# Antibody substitutions against a fibronectin type-III domain-containing protein

The site on this fibronectin type-III domain-containing protein from Amniota poses a problem of mixed chemistry. Acidic and basic side chains lie among small polar residues, prolines and phenylalanines, spread over strands and loops. A binder must cover this surface while replacing the hydrogen bonds that its polar groups would otherwise make with water.

Target: MSGANSKSLAFTGVLLSCLETILSANTAPDIPVIDQAYSKLSNSITVEWRAVPGATNYMLTAQDGDSFVETIVKSSPGTVTGLKPATLYRITVRSINSGGKSQPSPFRKVKTGGLSKSYVKFCMLL

Starting antibody Fv: VH: QVQLVQSGAEVKKPGASVKVSCKASGYTFTDSVVNWVRQAPGQGLEWIGWINPKNGNTKYNEKFKGRVTMTRDTSISTAYMELSRLRSDDTAVYYCATLAKVGDSSGYYWGQGTLVTVSS VL: DIQMTQSPSSLSASVGDRVTITCKASQNYQGYHAWFQQKPGKAPKALIYSDNKLQSGVPSRFSGSGSGTDFTLTISSLQPEDFATYYCQQNFEGTWTFGQGTKLEIK

Structure prediction before any mutation:
Amino acid sequence: MSGANSKSLAFTGVLLSCLETILSANTAPDIPVIDQAYSKLSNSITVEWRAVPGATNYMLTAQDGDSFVETIVKSSPGTVTGLKPATLYRITVRSINSGGKSQPSPFRKVKTGGLSKSYVKFCMLL
Amino acid sequence: QVQLVQSGAEVKKPGASVKVSCKASGYTFTDSVVNWVRQAPGQGLEWIGWINPKNGNTKYNEKFKGRVTMTRDTSISTAYMELSRLRSDDTAVYYCATLAKVGDSSGYYWGQGTLVTVSS
Amino acid sequence: DIQMTQSPSSLSASVGDRVTITCKASQNYQGYHAWFQQKPGKAPKALIYSDNKLQSGVPSRFSGSGSGTDFTLTISSLQPEDFATYYCQQNFEGTWTFGQGTKLEIK
Repeated sequence: MSGANSKSLAFTGVLLSCLETILSANTAPDIPVIDQAYSKLSNSITVEWRAVPGATNYMLTAQDGDSFVETIVKSSPGTVTGLKPATLYRITVRSINSGGKSQPSPFRKVKTGGLSKSYVKFCMLL
Repeated sequence: QVQLVQSGAEVKKPGASVKVSCKASGYTFTDSVVNWVRQAPGQGLEWIGWINPKNGNTKYNEKFKGRVTMTRDTSISTAYMELSRLRSDDTAVYYCATLAKVGDSSGYYWGQGTLVTVSS
Repeated sequence: DIQMTQSPSSLSASVGDRVTITCKASQNYQGYHAWFQQKPGKAPKALIYSDNKLQSGVPSRFSGSGSGTDFTLTISSLQPEDFATYYCQQNFEGTWTFGQGTKLEIK
């Protein structure tokens, strides 16, 4: 006699899980949190963040005053290119799905690398 | 020193167009975006949009999309803003402004403003 | 849609007073923040850019502070030439949004 109640509860749980999946597909994903951000080259910044459930893409933005560069990537890590050397950027990440874009993450400040001093020094000695 | 010098005041009838110029000096014109802002009499500041002089790319406030066109001439370091299909509530002082870098410092610099009066 | 709300809308103060004007963003957009001064018939003049950096030629009695959604302009000792209208501004991804303005009047 108790078996009917167990099957009914399991069926109800499956229906609730399906509804939650449908609702999350119709809303923007959660705001990402940047784990690390760093510049290995003078013209780029690499960003690492935890994957956001339900996100299909991410938008990375590097901003320096009125100037900004956006890049869309499928997963972490992501790299923003086309940046100025020796320049301090504010970096953010947004998660994206069919329901929209999240608000931007709390920003990180990252200064791009300078041009190689060895390269400049070599040219001056010639 | 950084200077933005705008064209003179204009009086227009409803339905006309106006083109305001902004000549830049004292910084590298192609390194900074030129913004346009207006102020109606007794009102606050309203951002219209910007143009990037390096490549001509623009971004417009949605309120003005379809009526505003921004251009530039890099050979004379001049930005332009044209507003079409003017109406009386377009009466305002129009400013150009930029966040320019000079030496190691940055700062906002504004043109003197251009009064555009729209009246029948 | 970014909205910037300034407080107060108007303020009376005396020469020598410490004055504080606040600006609240509708959401935390992580943009760059600035403060402008405007006198009647004149173009706006920048005081503070990039949240808290003093524009060259602006007296050190002006300072900017804040983070997130809340930003403050402080005038540490009010001078006769400081009576004007003050605007806060946020630059987020190239879009400029202004506050409604705060009129600072002599008492």

Every structure and binding outcome described here is a computational prediction rather than a measurement. HC and LC mark the antibody's heavy and light chains, each numbered sequentially, and residues without a chain label belong to the target.

At the start, LC Y32 lies across Q63, D64, G65 and R90, and LC D51 forms a salt bridge with R90. LC N91 and LC W96 hydrogen-bond to D66. Each trial is compared with the parent, the best design so far.

## Trial 1: LC Q to T at position 30

LC Q30, in CDR-L1, rests against P106 and F107 and hydrogen-bonds to the F107 backbone. Replacing it with threonine is predicted to be deleterious, and the parent stays. The variant has no reliable docked arrangement. Threonine is shorter and branched, so it may be unable to reach the same backbone partner.

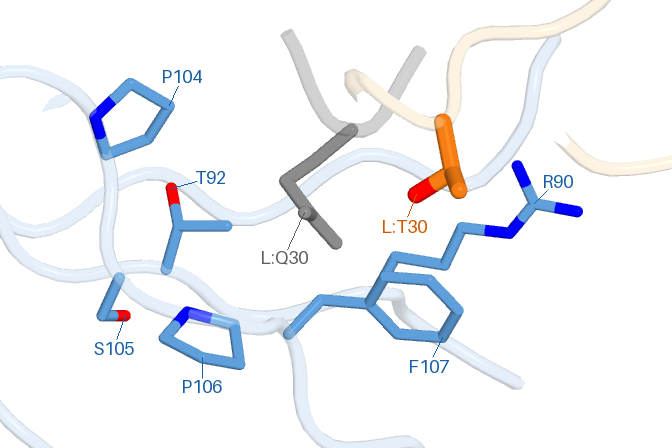
LC Q to T at position 30 near P106 and F107, with the old side chain gray, the new one orange and target residues blue. These views use one predicted model apiece and draw its polar contacts as dashes; the text follows the consensus of the predictions, so the two can differ.

## Trial 2: HC V to Y at position 33 and LC E to Y at position 93

HC V33, in CDR-H1, has no persistent target contact. LC E93, in CDR-L3, lies against T61 and F68 and pairs with R94, but also sits near the like charge of E70. The predicted effect of the two tyrosines is strongly positive, and this design becomes the parent.

HC Y33 packs against D66 and S67. LC Y93 covers T61, Q63 and F68, hydrogen-bonding to T92 and, through its backbone, to Q63. Elsewhere, HC K101 gains a salt bridge with D64, although it also approaches K84. Added packing and relief of repulsion from E70 could both contribute, and this trial cannot separate them.

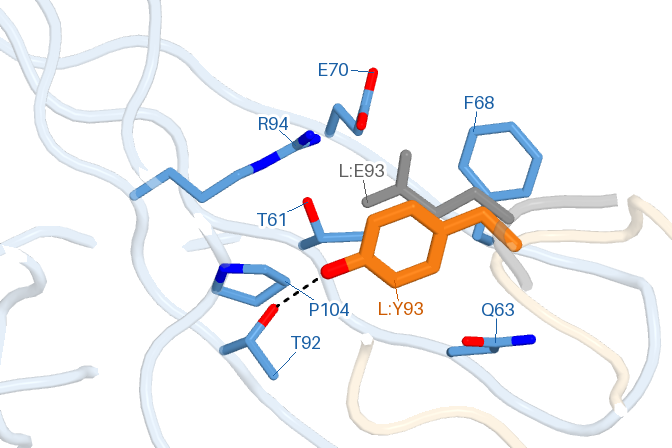
LC E to Y at position 93, with T61, Q63, F68, E70, T92 and R94.

## Trial 3: HC L to S at position 99 and LC N to R at position 28

HC L99, in CDR-H3, sits against G65, while LC N28 only grazes P104. This variant is expected to be a much weaker binder and is dropped. HC S99 contacts D66 and makes a backbone hydrogen bond to it, and LC R28 finds no lasting partner. Losing leucine's cover over G65 is a plausible cost, though the arginine may share the blame.

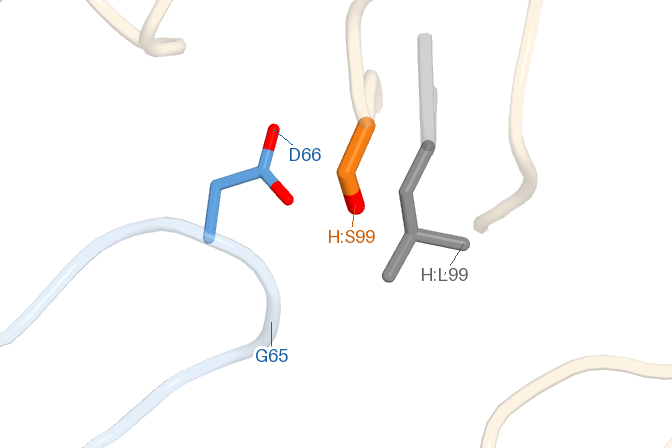
HC L to S at position 99, beside G65 and D66.

## Trial 4: HC Y to V at position 33

This substitution returns HC Y33, which lies against D66 and S67, to valine while keeping LC Y93. The predicted effect is strongly negative, so the tyrosine stays. No dependable complex emerges. The reversion isolates HC Y33 as important in this parent, probably because its ring reaches a loop that valine cannot.

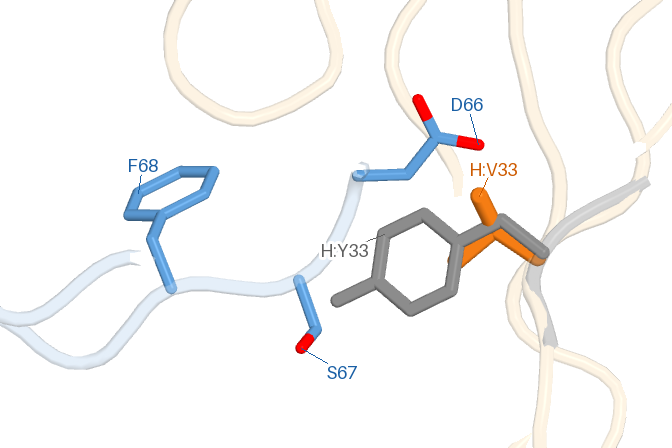
HC Y to V at position 33, overlaid on the parent's pose near D66, S67 and F68.

## Trial 5: LC Y to D at position 32

LC Y32, in CDR-L1, hydrogen-bonds to the Q63 backbone and packs against Q63, G65 and R90. Aspartate here is predicted to be deleterious and is not kept. LC D32 forms a salt bridge with R90 but gives up Q63 and G65. New backbone hydrogen bonds also appear, from LC Q30 to R90 and from LC S50 to K109. These gains apparently do not make up for the broad coverage of the ring.

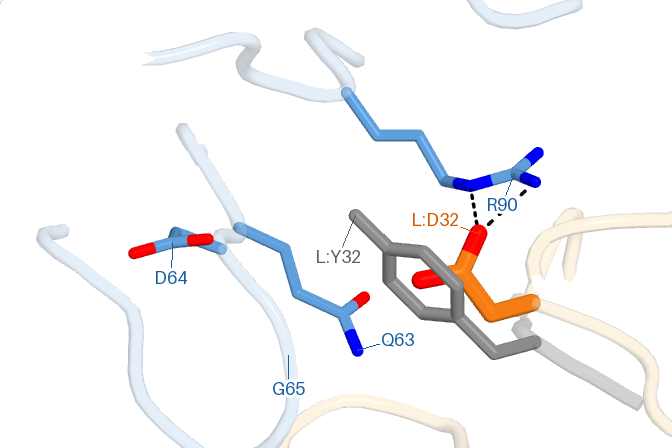
LC Y to D at position 32, with Q63, D64, G65 and R90.

## Trial 6: LC Y to Q at position 32

Glutamine now replaces the same tyrosine that spans Q63, G65 and R90. A much weaker binder is expected, and the parent is unchanged. The variant cannot be placed on the target with confidence. An amide can make hydrogen bonds, but it presumably cannot stand in for a rigid, flat ring.

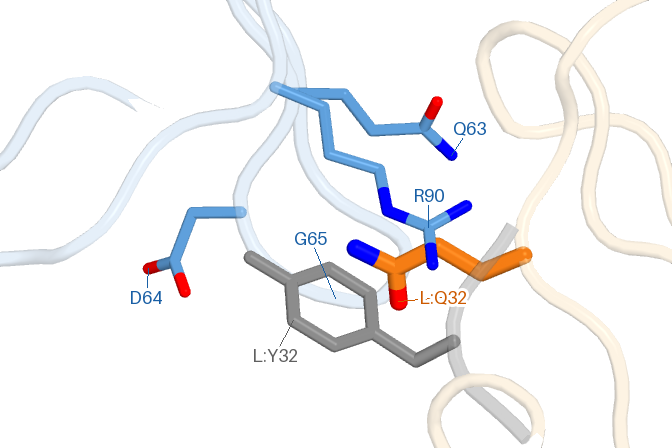
LC Y to Q at position 32, shown against Q63, D64, G65 and R90.

## Trial 7: HC Y to I at position 33 and HC N to L at position 35

HC Y33 contacts D66 and S67, and its CDR-H1 neighbor HC N35 hydrogen-bonds to D66 in the parent. The pair of substitutions is predicted to be highly deleterious and is discarded.

HC I33 still meets D66, but HC L35 only brushes it. The hydrogen bond from LC W96 to D66 disappears, as do the contacts of LC Y93 with Q63. Surrounding a carboxylate with hydrocarbon while removing its donors is likely costly, although neither substitution is tested alone.

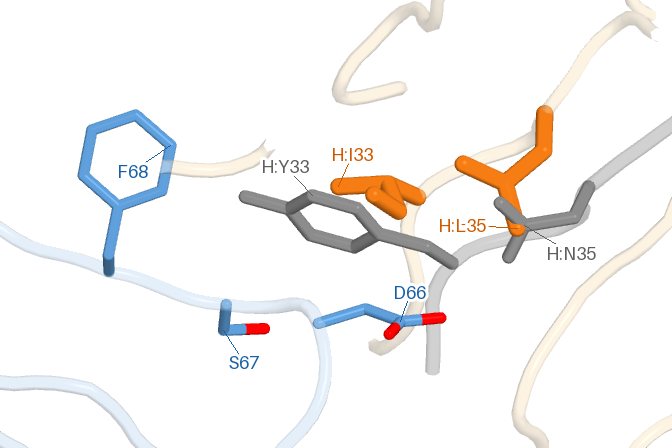
HC Y to I at position 33 and HC N to L at position 35, near D66, S67 and F68.

## Trial 8: LC Y to N at position 32

Asparagine takes the place of LC Y32, which bridges the Q63 backbone, G65 and R90. The predicted effect is strongly negative, and tyrosine remains. As with glutamine, the binding mode is uncertain. A short amide probably lacks both the reach and the surface needed here.

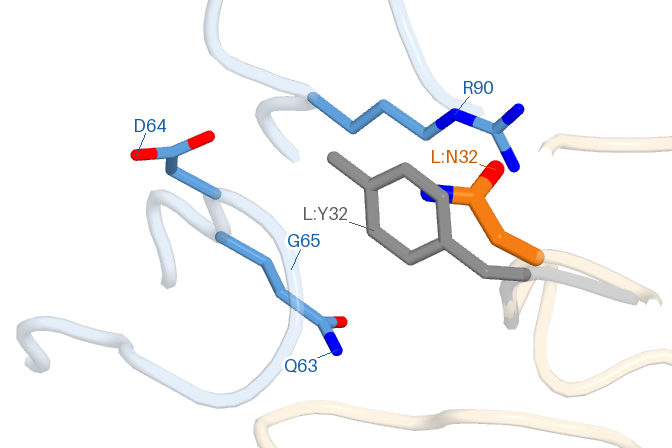
LC Y to N at position 32, superimposed on the parent's pose with Q63, D64, G65 and R90.

## Trial 9: HC L to F at position 99

Phenylalanine replaces HC L99, the residue resting on G65. The result is expected to be a far weaker binder, so leucine is retained. No trustworthy pose is available to explain the loss. One possibility is that the larger, stiffer side chain does not fit so close to the target's backbone.

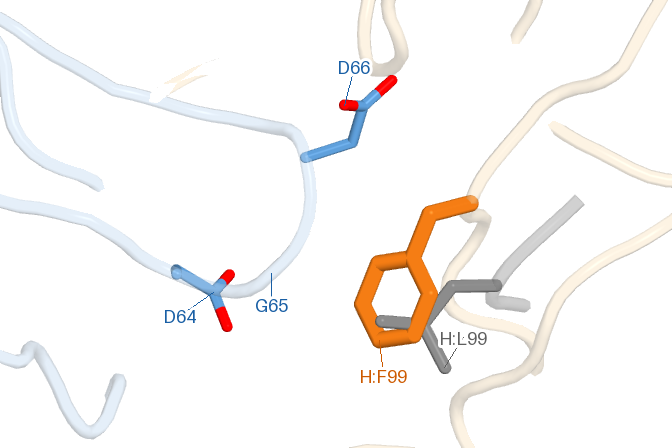
HC L to F at position 99, next to D64, G65 and D66.

## Trial 10: HC Y to H at position 33

Histidine replaces HC Y33 at its contact with D66 and S67. This substitution is predicted to be neutral, and the parent keeps tyrosine. HC H33 packs against D66 without holding S67. Given the result with valine, this suggests that a flat ring against D66 matters more than the tyrosine hydroxyl or the S67 contact.

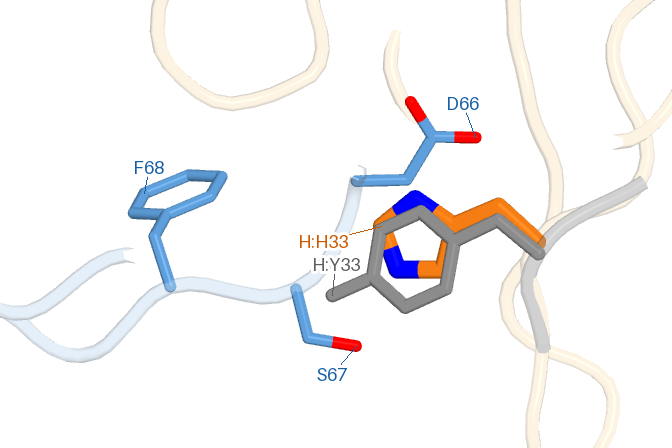
HC Y to H at position 33, with D66, S67 and F68.

## Trial 11: LC Y to Q at position 93

LC Y93 covers T61, Q63 and F68 and hydrogen-bonds to T92 and Q63. Glutamine is predicted to be beneficial, and the variant becomes the parent.

LC Q93 keeps the F68 contact and the backbone bond to Q63, and it gains a hydrogen bond to E70. Nearby, LC G94 makes a backbone-to-backbone bond with D66, and the LC Q30 backbone bonds to Q63. Glutamine resembles the original glutamate in shape but can donate to E70 instead of repelling it. Being slimmer than tyrosine, it may also let the loops settle closer.

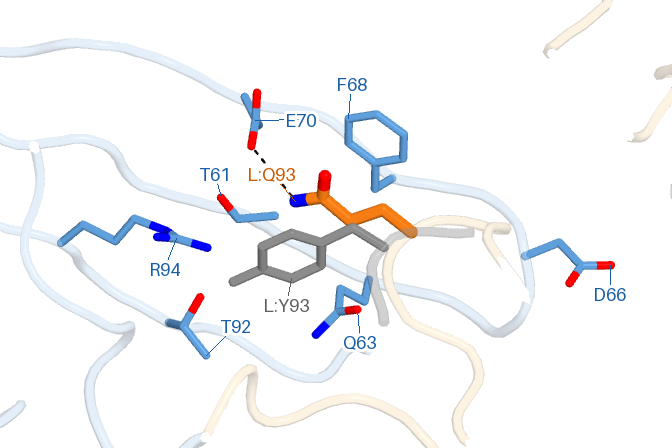
LC Y to Q at position 93, among T61, Q63, D66, F68, E70, T92 and R94.

## Trial 12: HC N to H at position 35

HC N35 hydrogen-bonds to D66. With histidine in its place, the design is expected to be a stronger binder and is carried forward as the parent. HC H35 preserves the hydrogen bond and also packs against D66, while HC Y33 loses touch with S67. The imidazole seems to enclose the aspartate more fully while still supplying a donor, which leucine cannot do.

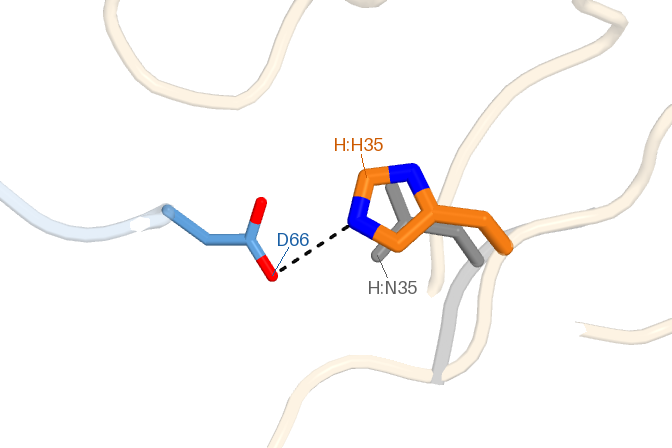
HC N to H at position 35, beside D66.

## Trial 13: LC D to I at position 51

LC D51, in CDR-L2, forms a salt bridge with R90. The predicted effect of isoleucine is strongly negative, and aspartate stays. The variant yields no convincing complex. A hydrocarbon side chain offers the arginine neither countercharge nor hydrogen bonds, which likely explains the loss.

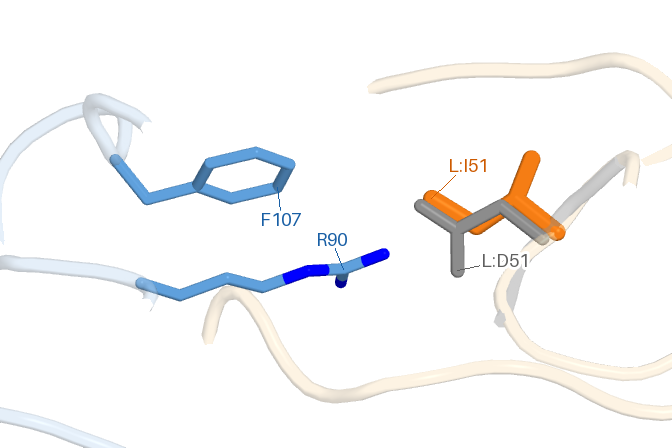
LC D to I at position 51, laid over the parent's pose near R90 and F107.

## Trial 14: LC Y to N at position 29 and LC Y to D at position 32

LC Y29 only skims Q103 and P104. In this parent, LC Y32 packs against Q63, D64, G65 and R90 and hydrogen-bonds to the backbones of Q63 and G65. The double substitution is predicted to be highly deleterious and is set aside.

LC N29 just reaches P104, and LC D32 again trades broad coverage for a salt bridge with R90. The LC Q30 backbone switches from Q63 to R90, and LC Q27 loses a hydrogen bond to Q103. The pattern echoes trial 5, though the substitution at LC position 29 may add to the cost.

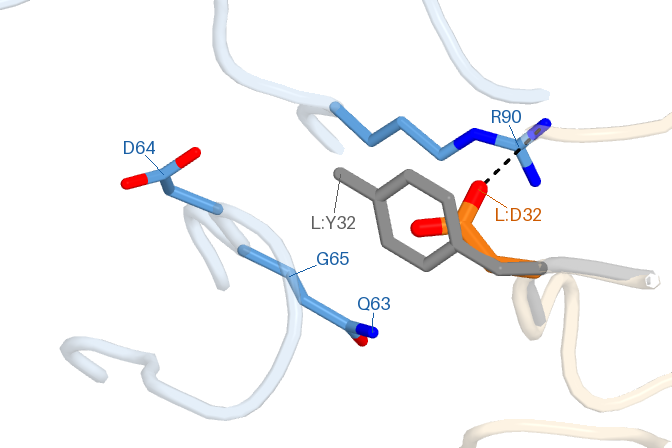
LC Y to D at position 32, alongside Q63, D64, G65 and R90.

## Trial 15: LC Y to V at position 29 and LC Y to E at position 32

The same tyrosines change, LC Y29 at the fringe near Q103 and P104 and LC Y32 across Q63 to G65 and R90. This design is expected to be a much weaker binder, leaving the parent in place. Its position on the target is unresolved. The result fits a need for the LC Y32 ring, but the effects of valine and glutamate cannot be separated.

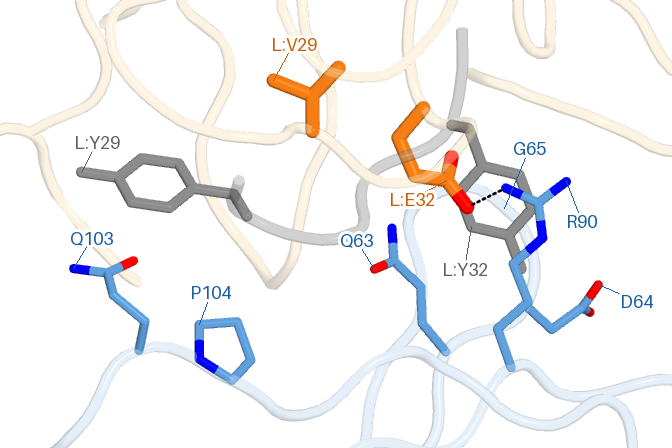
LC Y to V at position 29 and LC Y to E at position 32, with Q63, D64, G65, R90, Q103 and P104.

## Trial 16: LC S to G at position 50

LC S50, in CDR-L2, hydrogen-bonds to R90. Glycine is predicted to be neutral, and serine is kept. LC G50 bonds to R90 through its backbone, which suggests that the hydroxyl is dispensable.

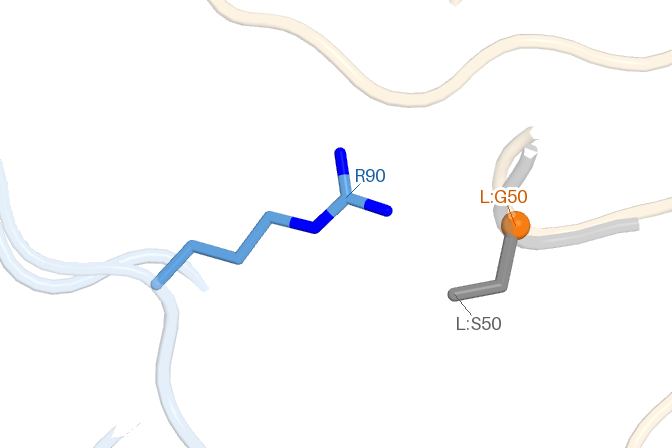
LC S to G at position 50, next to R90.

## The final design

The best design is that of trial 12. It differs from the start by HC V to Y at position 33, HC N to H at position 35 and LC E to Q at position 93. It is expected to be a much stronger binder, and its interface is modelled with confidence.

Final Fv: VH: QVQLVQSGAEVKKPGASVKVSCKASGYTFTDSYVHWVRQAPGQGLEWIGWINPKNGNTKYNEKFKGRVTMTRDTSISTAYMELSRLRSDDTAVYYCATLAKVGDSSGYYWGQGTLVTVSS VL: DIQMTQSPSSLSASVGDRVTITCKASQNYQGYHAWFQQKPGKAPKALIYSDNKLQSGVPSRFSGSGSGTDFTLTISSLQPEDFATYYCQQNFQGTWTFGQGTKLEIK

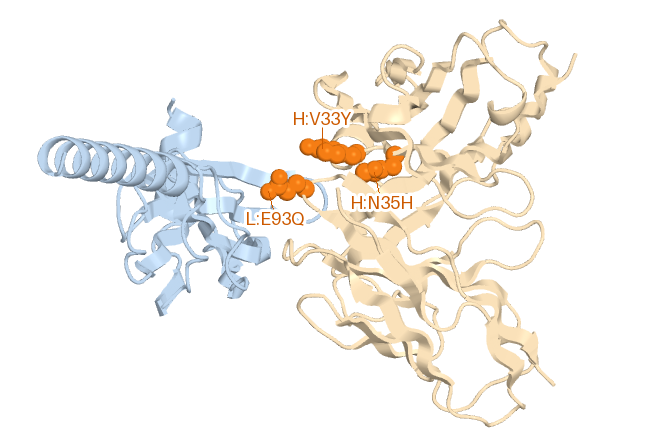
The whole final complex, with the target pale blue, the binder pale orange and side chains that differ from the start as orange spheres.

## What the predictions favor

The predictions favor enclosing D66 with rings and hydrogen-bond donors: tyrosine or histidine at HC position 33 and histidine at HC position 35, supported by LC N91 and LC W96. They favor tyrosine at LC position 32 to span Q63 to G65 and R90, and aspartate at LC position 51 to pair with R90. Glutamine suits LC position 30, where it reaches the F107 backbone, and LC position 93, where it meets F68 and E70. Leucine is the preferred residue tested at HC position 99, over G65, while LC position 50 tolerates serine or glycine.

The predictions disfavor aliphatic replacements in CDR-H1 around D66, phenylalanine at HC position 99, threonine at LC position 30 and isoleucine at LC position 51. They also consistently disfavor exchanging the LC Y32 ring for an acid or amide, even when the exchange brings a new salt bridge.